Scientist: The target is stage II sporulation protein AA, the anti-sigma F factor antagonist, from Clostridiaceae: MNYIIQEKQLTFYLAQNPTATNVNTFLQYMYQVLDSKELINEVIIDFDEVQYVDSTGITFLIGLYRHLARGDRKMRITNAKKEIMDLFEIVNLTELFQVNK

The starting antibody Fv, with heavy (H:) and light (L:) chains each numbered sequentially, is: VH: EVQLVESGGGLVQPGGSLRLSCAASGFDIDDYGVHWVRQAPGKGLEWVASIRDDGSLTSYADSVKGRFTISADTSKNTAYLQMNSLRAEDTAVYYCARGFGSPRVESNIPRPLDYWGQGTLVTVSS VL: DIQMTQSPSSLSASVGDRVTITCRASQSVIRFLAWYQQKPGKAPKLLIYSASRLQSGVPSRFSGSRSGTDFTLTISSLQPEDFATYYCQQNWRFILTFGQGTKVEIK

Co-folded model of the target and the binder:
């Protein structure tokens, strides 16, 4: 996973599917980057490489959203494939994560 | 006007040393990053080294690791490439280049290179 | 390291031809791929960044596209000033790597 910070916006680029095998590593890395970046007010998760998300991956995204919201930070998802968008629609998270907005 | 000007190239014997300079104008090197890319005669482009931010983040190609050191002097707005233990395969035109984008973008993703100097020739020959 | 494989190594074309150059990454670089043009005796010039975005001042006949790890530079109607060597470069992670280049020559 790599990132870009421009102005007050932080974008994380996922290079692997968010699943039970890697979401703890993702979360630790994201928190390390965020903890050193007090001026960030919006976090974007780029899904261009994501082909699959399991239930642990969904829980990870909800947990990240809640963590960011406690700090008055917005979260959104960009470049999600149709199958991933359809998943977010089914679980009613498209509005919460502002998917592809 | 953004410019980069390389200097310090020349003829050197194998095992010798040279220091290349990259003088930047029209931007601050601590806001963008400076990269060295070389091109052997008749060959393609090969990335050599990068320095980013305030000079604290450096990276090197495996072919030069341990022999070359990139550094920056922000008071002179100049980057340097110290080349030690030179070999014949280090013979090339050496370009310095700037990372593309807005100033003060922080990232662990490398930038594309939007401005390049004219190059300085290093010849390593006995 | 991420290897970048360009094809062809060279091609001959006439003014007005549509030219396509391909670049394959050995692993995912997402869309972090750049294209450069180099004329003899000159420094490279950035044409395309982020796989498909045109650098300022570059003619619209140049375009880039991506399909997975396969990237394409297209010149829709070749002009006399486009005879040059073209390089792709991944800019997803250090160590940075270039393709070996594609020389476009006059037919």
């Amino acid at each position: 996973m790599n990132y870009i910070i421009q102005e007050k916006q932080l974008t994380f680029y996922l290079a692997q599917n968010p699943t039970a095998t890697n979401v703890n590593t993702f979360l630790q890395y994201m928190y390390q980057v965020l903890d050193s970046k007090e001026l960030i007010n919006e976090v974007i998760i780029d899904f261009d490489e994501v082909q699959y998300v399991d239930s642990t991956g969904i829980t990870f995204l909800i947990g990240l959203y809640r963590h960011l919201a406690r700090g008055d930070r917005k979260m959104r998802i960009t470049n999600a494939k149709k199958e991933i968008m359809d998943l977010f629609e089914i679980v009613n998270l498209t509005e919460l994560f502002q998917v592809n907005k | 006007e953004v410019q980069l000007v390389e200097s310090g190239g020349g003829l050197v014997q194998p095992g010798g040393s040279l220091r290349l300079s990259c003088a930047a104008s029209g931007f601050d090197i601590d806001d963008y990053g400076v990269h060295w890319v070389r091109q052997a005669p008749g060959k393609g482009l090969e990335w050599v080294a990068s320095i980013r931010d305030d000079g604290s983040l450096t990276s090197y190609a495996d072919s030069v690791k341990g022999r070359f050191t990139i550094s920056a002097d922000t008071s002179k707005n100049t980057a340097y490439l110290q080349m030690n233990s030179l070999r014949a395969e280090d013979t090339a035109v050496y370009y310095c280049a700037r990372g593309f984008g807005s100033p003060r973008v922080e990232s662990n993703i490398p930038r594309p290179l939007d401005y390049w100097g004219q190059g300085t020739l290093v010849t390593v020959s006995s | 390291d991420i290897q970048m494989t360009q094809s062809p190594s060279s091609l001959s074309a006439s003014v007005g031809d549509r030219v396509t150059i391909t670049c394959r990454a050995s692993q995912s670089v997402i869309r972090f791929l750049a294209w450069y043009q180099q004329k003899p005796g000159k420094a490279p010039k950035l044409l395309i960044y982020s796989a498909s975005r045109l650098q300022s001042g570059v003619p619209s006949r140049f375009s880039g596209s991506r399909s997975g790890t396969d990237f394409t530079l297209t010149i829709s109607s070749l002009q006399p000033e486009d005879f040059a060597t073209y390089y792709c470069q991944q800019n997803w992670r250090f160590i940075l790597t270039f393709g070996q280049g594609t020389k476009v020559e006059i037919k």

Colleague: All structures and outcomes here are computed rather than measured, so real binding may differ.

Scientist: The first round pairs H:N108L with L:I30K. What happens?

Colleague: H:N108, in CDR-H3, hydrogen-bonds to target N2, Y29 and the backbone of Y3, while L:I30, in CDR-L1, rests against target E49. Predicted binding is much weaker with the pair, and no reliable pose emerges. Leucine cannot make asparagine's side-chain hydrogen bonds, which may matter, but either edit could be responsible.

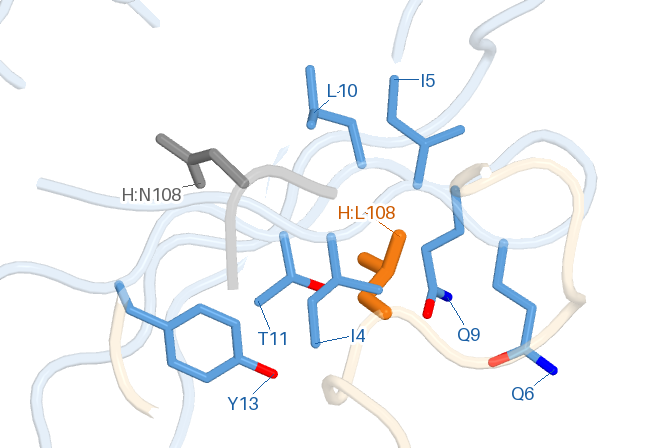
H:N108L overlaid on the earlier pose, with the old side chain gray, the new one orange and target residues including I4, I5, Q6 and Y13 blue. Dashes in these pictures mark polar contacts in a single prediction; some don't hold up in repeat predictions, and the text doesn't count them.

Scientist: What about L:R31I on the starting design?

Colleague: That CDR-L1 arginine forms salt bridges with target D46 and D48. Replacing it makes predicted binding far weaker and leaves the antibody's placement uncertain. A hydrophobic side chain probably suits this acidic patch poorly compared with a positive one.

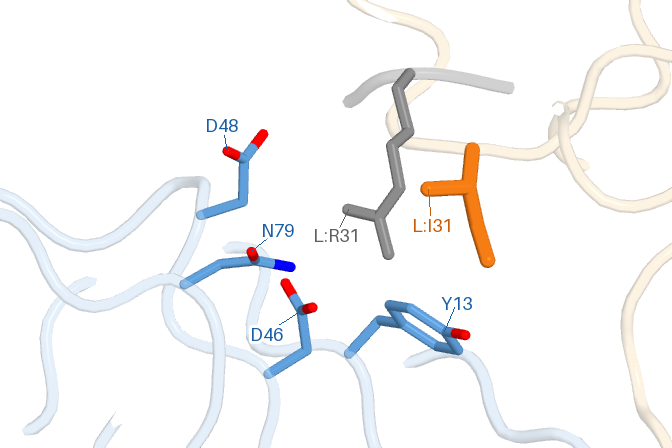
L:R31I with target Y13, D46, D48 and N79.

Scientist: And H:R104K together with L:I30L?

Colleague: H:R104, in CDR-H3, has no consistent partner, and L:I30 touches target E49. Although both edits are conservative, predicted binding is much weaker. The lysine grazes target I5, and the leucine lies against target Y13 and E49. Those contacts don't explain the loss, and this round cannot separate the edits.

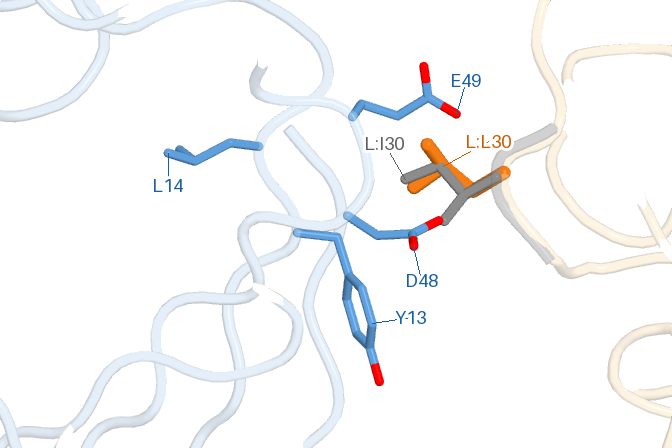
L:I30L with target Y13, L14, D48 and E49.

Scientist: Next come H:S102L and H:S107K, both in CDR-H3. What do the serines do?

Colleague: H:S102 only brushes target Q6, whereas H:S107 hydrogen-bonds to the backbone of target Y3 and sits against I4. The edits give far weaker predicted binding, with no dependable pose to read contacts from. A long, charged lysine may not fit so close to the target's strand, though the leucine could contribute too.

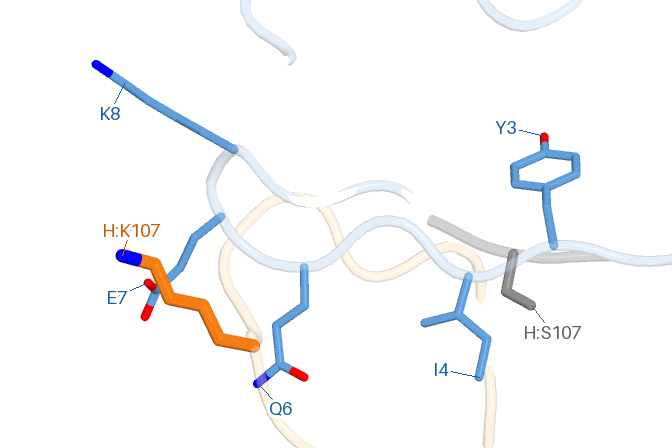
H:S107K overlaid on the earlier pose, with target Y3, I4, Q6, E7 and K8.

Scientist: How does H:N108H fare alone?

Colleague: It replaces the asparagine that bonds to target N2, Y3 and Y29. Predicted binding again comes out much weaker, and the complex has no trustworthy arrangement. Histidine can form hydrogen bonds, so polarity alone seems insufficient. Its ring may be too bulky, or may present its bonding atoms at unsuitable angles.

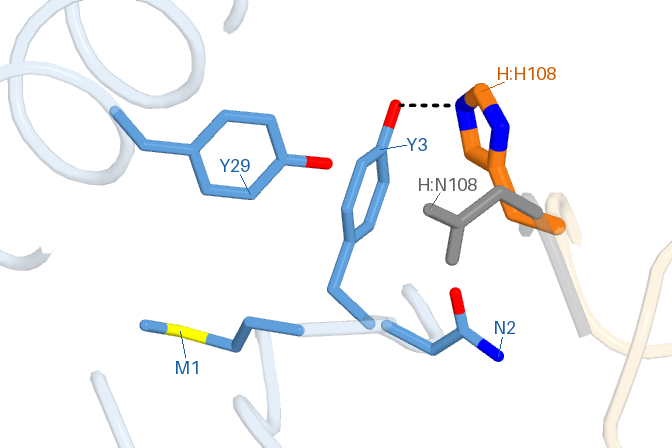
H:N108H with target M1, N2, Y3 and Y29.

Scientist: What does L:W92H do in CDR-L3?

Colleague: The tryptophan lies against target N2 and Y13, and its backbone hydrogen-bonds to N2. With histidine, predicted binding is far weaker, so the starting design is still the best design so far. The new contacts are uncertain, but the smaller, more polar ring probably cannot cover the same surface.

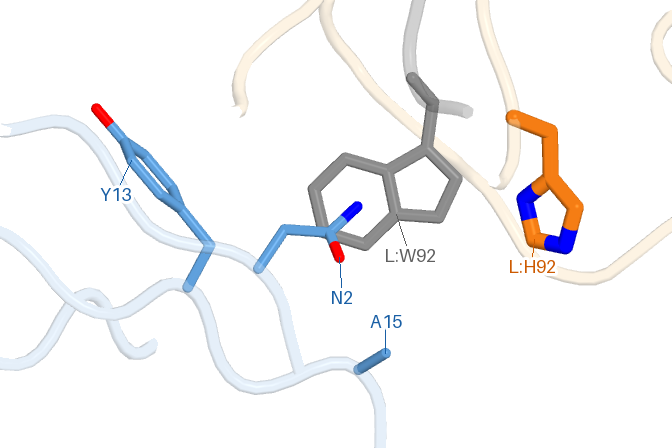
L:W92H overlaid on the earlier pose, with target N2, Y13 and A15.

Scientist: What about L:I30F?

Colleague: The isoleucine touches only target E49. Phenylalanine makes predicted binding stronger, and this becomes the best design so far. The ring reaches target Y13, A15, D46 and D48 as well as E49. Elsewhere, H:N108 gains a hydrogen bond to the backbone of target M1 and L:S28 settles against target E49, while L:R31 loses its salt bridges to target D46 and D48. The likely explanation is that a broad, flat ring fills this site well enough to outweigh that loss.

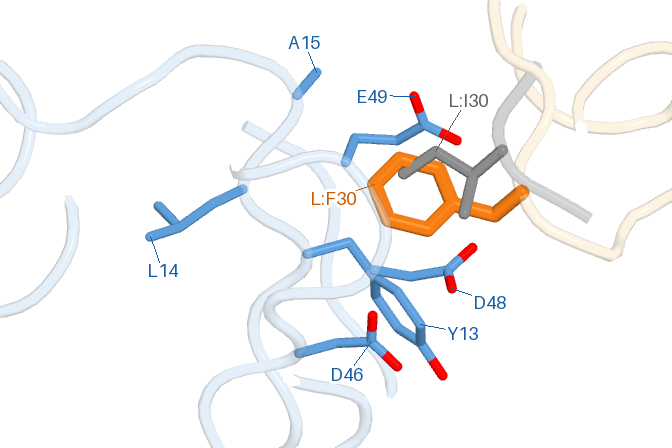
L:I30F with target Y13, A15, D46, D48 and E49.

Scientist: With L:F30 in place, the next round adds H:S102D and L:F94D. What follows?

Colleague: In this design, neither H:S102 nor L:F94, in CDR-L3, keeps up a contact with the target. Predicted binding is stronger, and both edits join the best design so far. Neither aspartate finds a lasting partner, so contacts don't account for the gain. A change in loop shape or overall charge is possible, and neither edit can take the credit alone.

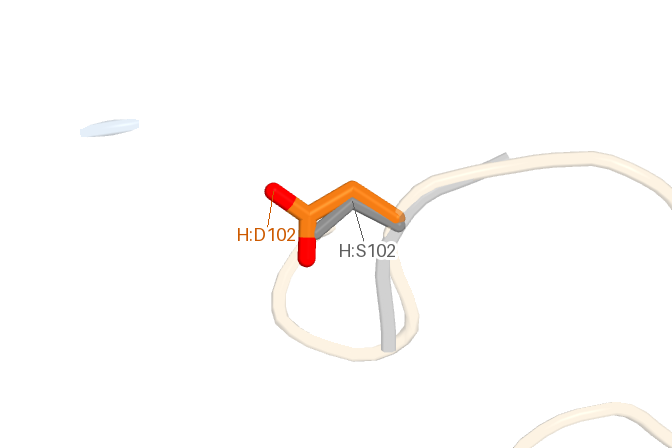
H:S102D, with no target residue near enough to be drawn.

Scientist: How about H:N108S on that design?

Colleague: The asparagine now hydrogen-bonds to target N2 and the backbones of M1 and Y3. Serine gives weaker predicted binding, so the asparagine stays. The serine still bonds to target N2 and Y3, including a backbone-to-backbone bond with Y3, and H:E106 gains a contact with that tyrosine. The bond to target M1 is gone, however. A small polar residue seems to preserve the fit while lacking asparagine's reach.

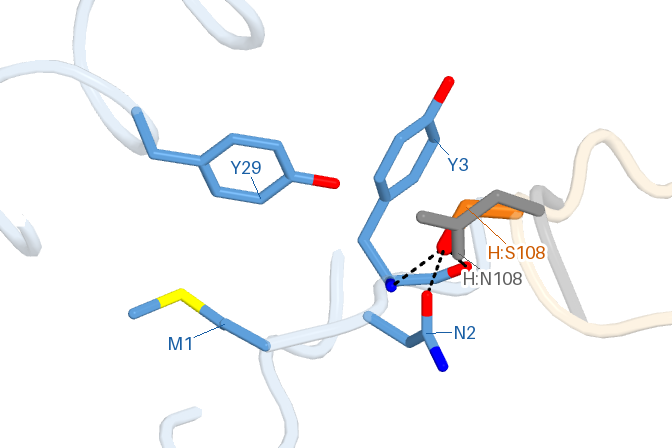
H:N108S with target M1, N2, Y3 and Y29.

Scientist: What comes of combining H:I109Q and L:F30L?

Colleague: H:I109, in CDR-H3, nestles against target N2, I4 and Y13, and L:F30 at this stage covers target Y13, A15, D48 and E49. Predicted binding becomes much weaker, no convincing pose is found, and both edits are dropped. Glutamine brings polarity to a largely hydrophobic contact, and leucine removes the ring. Either could loosen the packing around target Y13.

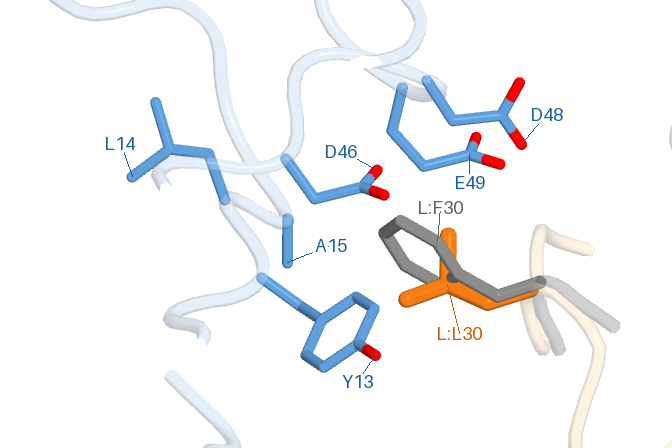
L:F30L with target Y13, A15, D48 and E49.

Scientist: And H:D54Y, over in CDR-H2?

Colleague: The aspartate has no regular contact with the target. Predicted binding is about the same, and the edit isn't carried forward. Tyrosine finds no partner either, which suggests that this position lies outside the interface.

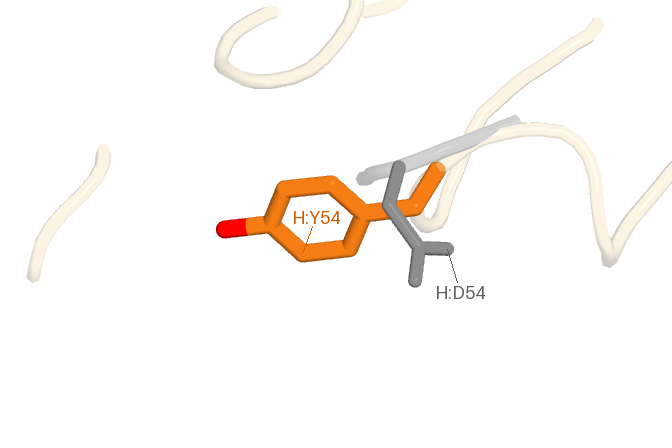
H:D54Y, with no target residue close enough to show.

Scientist: What happens with L:I95V?

Colleague: This CDR-L3 isoleucine doesn't engage the target consistently. The edit leaves predicted binding essentially unchanged, so isoleucine remains. Valine makes no lasting contact either, and the methyl group it lacks presumably contributes little.

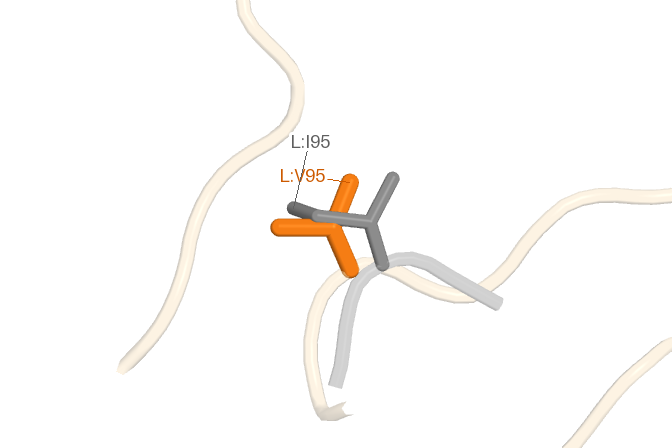
L:I95V, with no target residue within drawing range.

Scientist: What about L:R31K with L:D94A?

Colleague: By now L:R31 hydrogen-bonds to target Y13, while L:D94 has no stable partner. Predicted binding holds about level, and neither edit is kept. Neither new residue maintains a target contact, so the arginine's hydrogen bond looks dispensable here. Unlike the earlier isoleucine, lysine keeps a positive charge near the acidic patch. That may explain the tolerance, although the surrounding design has also changed.

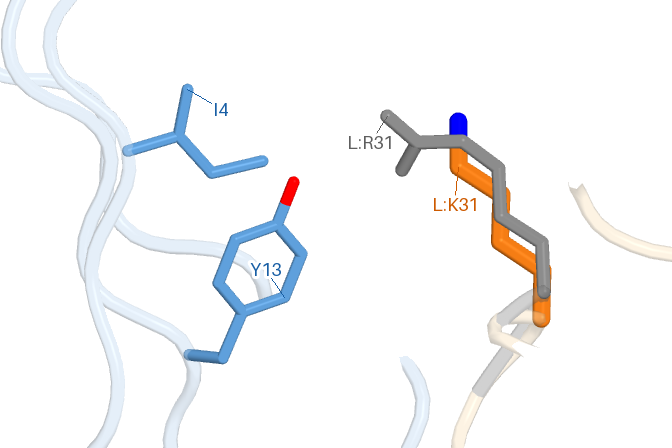
L:R31K with target I4 and Y13.

Scientist: And H:R104K by itself?

Colleague: The arginine just skims target I5. There is no appreciable change in predicted binding, and the best design so far stands. Lysine skims the same residue and carries the same charge. This points toward L:I30L as the cause of the loss when those edits were paired, though that round used the starting design.

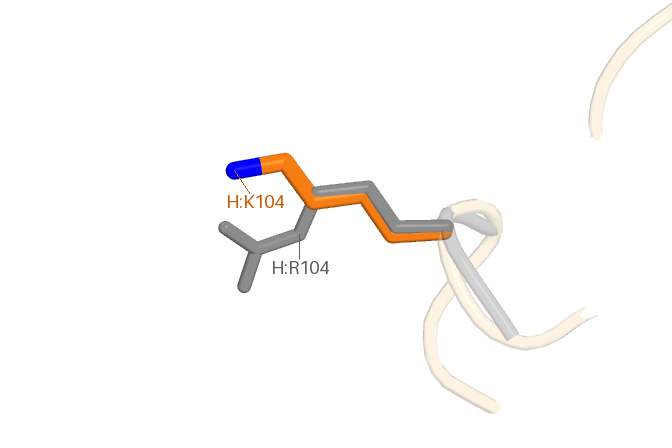
H:R104K, with no target residue near enough to appear.

Scientist: What do H:V105M and H:S107I do together?

Colleague: H:V105, in CDR-H3, leans on target Q6, and H:S107 still touches target I4 and bonds to the Y3 backbone. Predicted binding is far weaker, with a pose too uncertain to assign contacts, so neither edit is kept. Both rounds that enlarge H:S107 fare badly, hinting at a tight space, but each includes another edit.

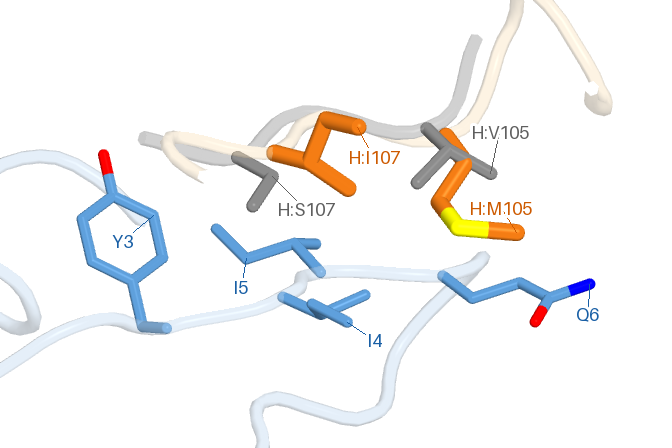
H:V105M and H:S107I with target Y3, I4, I5 and Q6.

Scientist: Which design is best overall?

Colleague: The one carrying L:I30F, H:S102D and L:F94D. Its predicted binding is much stronger than the starting design's, and its interface is modelled with confidence. Its sequence is: VH: EVQLVESGGGLVQPGGSLRLSCAASGFDIDDYGVHWVRQAPGKGLEWVASIRDDGSLTSYADSVKGRFTISADTSKNTAYLQMNSLRAEDTAVYYCARGFGDPRVESNIPRPLDYWGQGTLVTVSS VL: DIQMTQSPSSLSASVGDRVTITCRASQSVFRFLAWYQQKPGKAPKLLIYSASRLQSGVPSRFSGSRSGTDFTLTISSLQPEDFATYYCQQNWRDILTFGQGTKVEIK

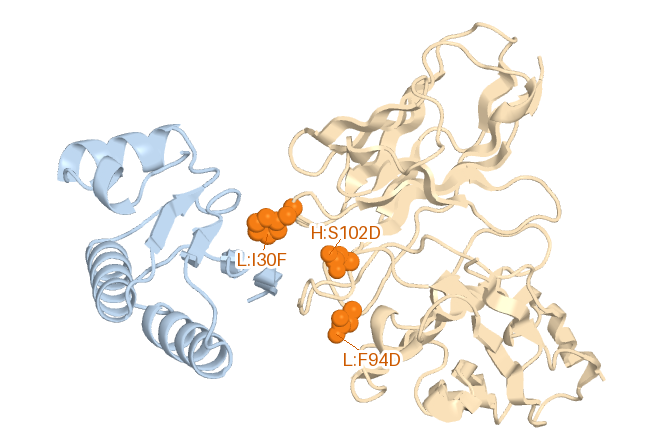
The whole final complex, with the target pale blue, the binder pale orange and the side chains changed by L:I30F, H:S102D and L:F94D as orange spheres.

Scientist: So what does this target want from a binder?

Colleague: The predictions favor a CDR-H3 that runs along the target's first strand. H:E106 pairs backbone to backbone with target I5 and forms a salt bridge with target K37, while H:V105 meets target Q6. Compact polar residues at H:S107 and H:N108 bond to the target's backbone, with asparagine preferred over both serine and histidine at H:108.

They also favor hydrophobic and aromatic side chains around target I4 and Y13, supplied by H:I109, L:F32, L:W92 and L:F30, whose ring gives the only gain traceable to a single edit. At the neighboring acidic patch, the framework residue L:R66 forms salt bridges with target D48 and E49, L:S28 hydrogen-bonds to E49, and either arginine or lysine appears acceptable at L:31.

The predictions argue against a smaller, more polar ring at L:92, a hydrophobic residue at L:31 and added bulk at H:108. Paired edits suggest, less firmly, avoiding large residues at H:107, a polar one at H:109, and leucine or lysine at L:30. Edits away from the contacts mostly leave predicted binding unchanged, though the aspartate pair shows that they can matter.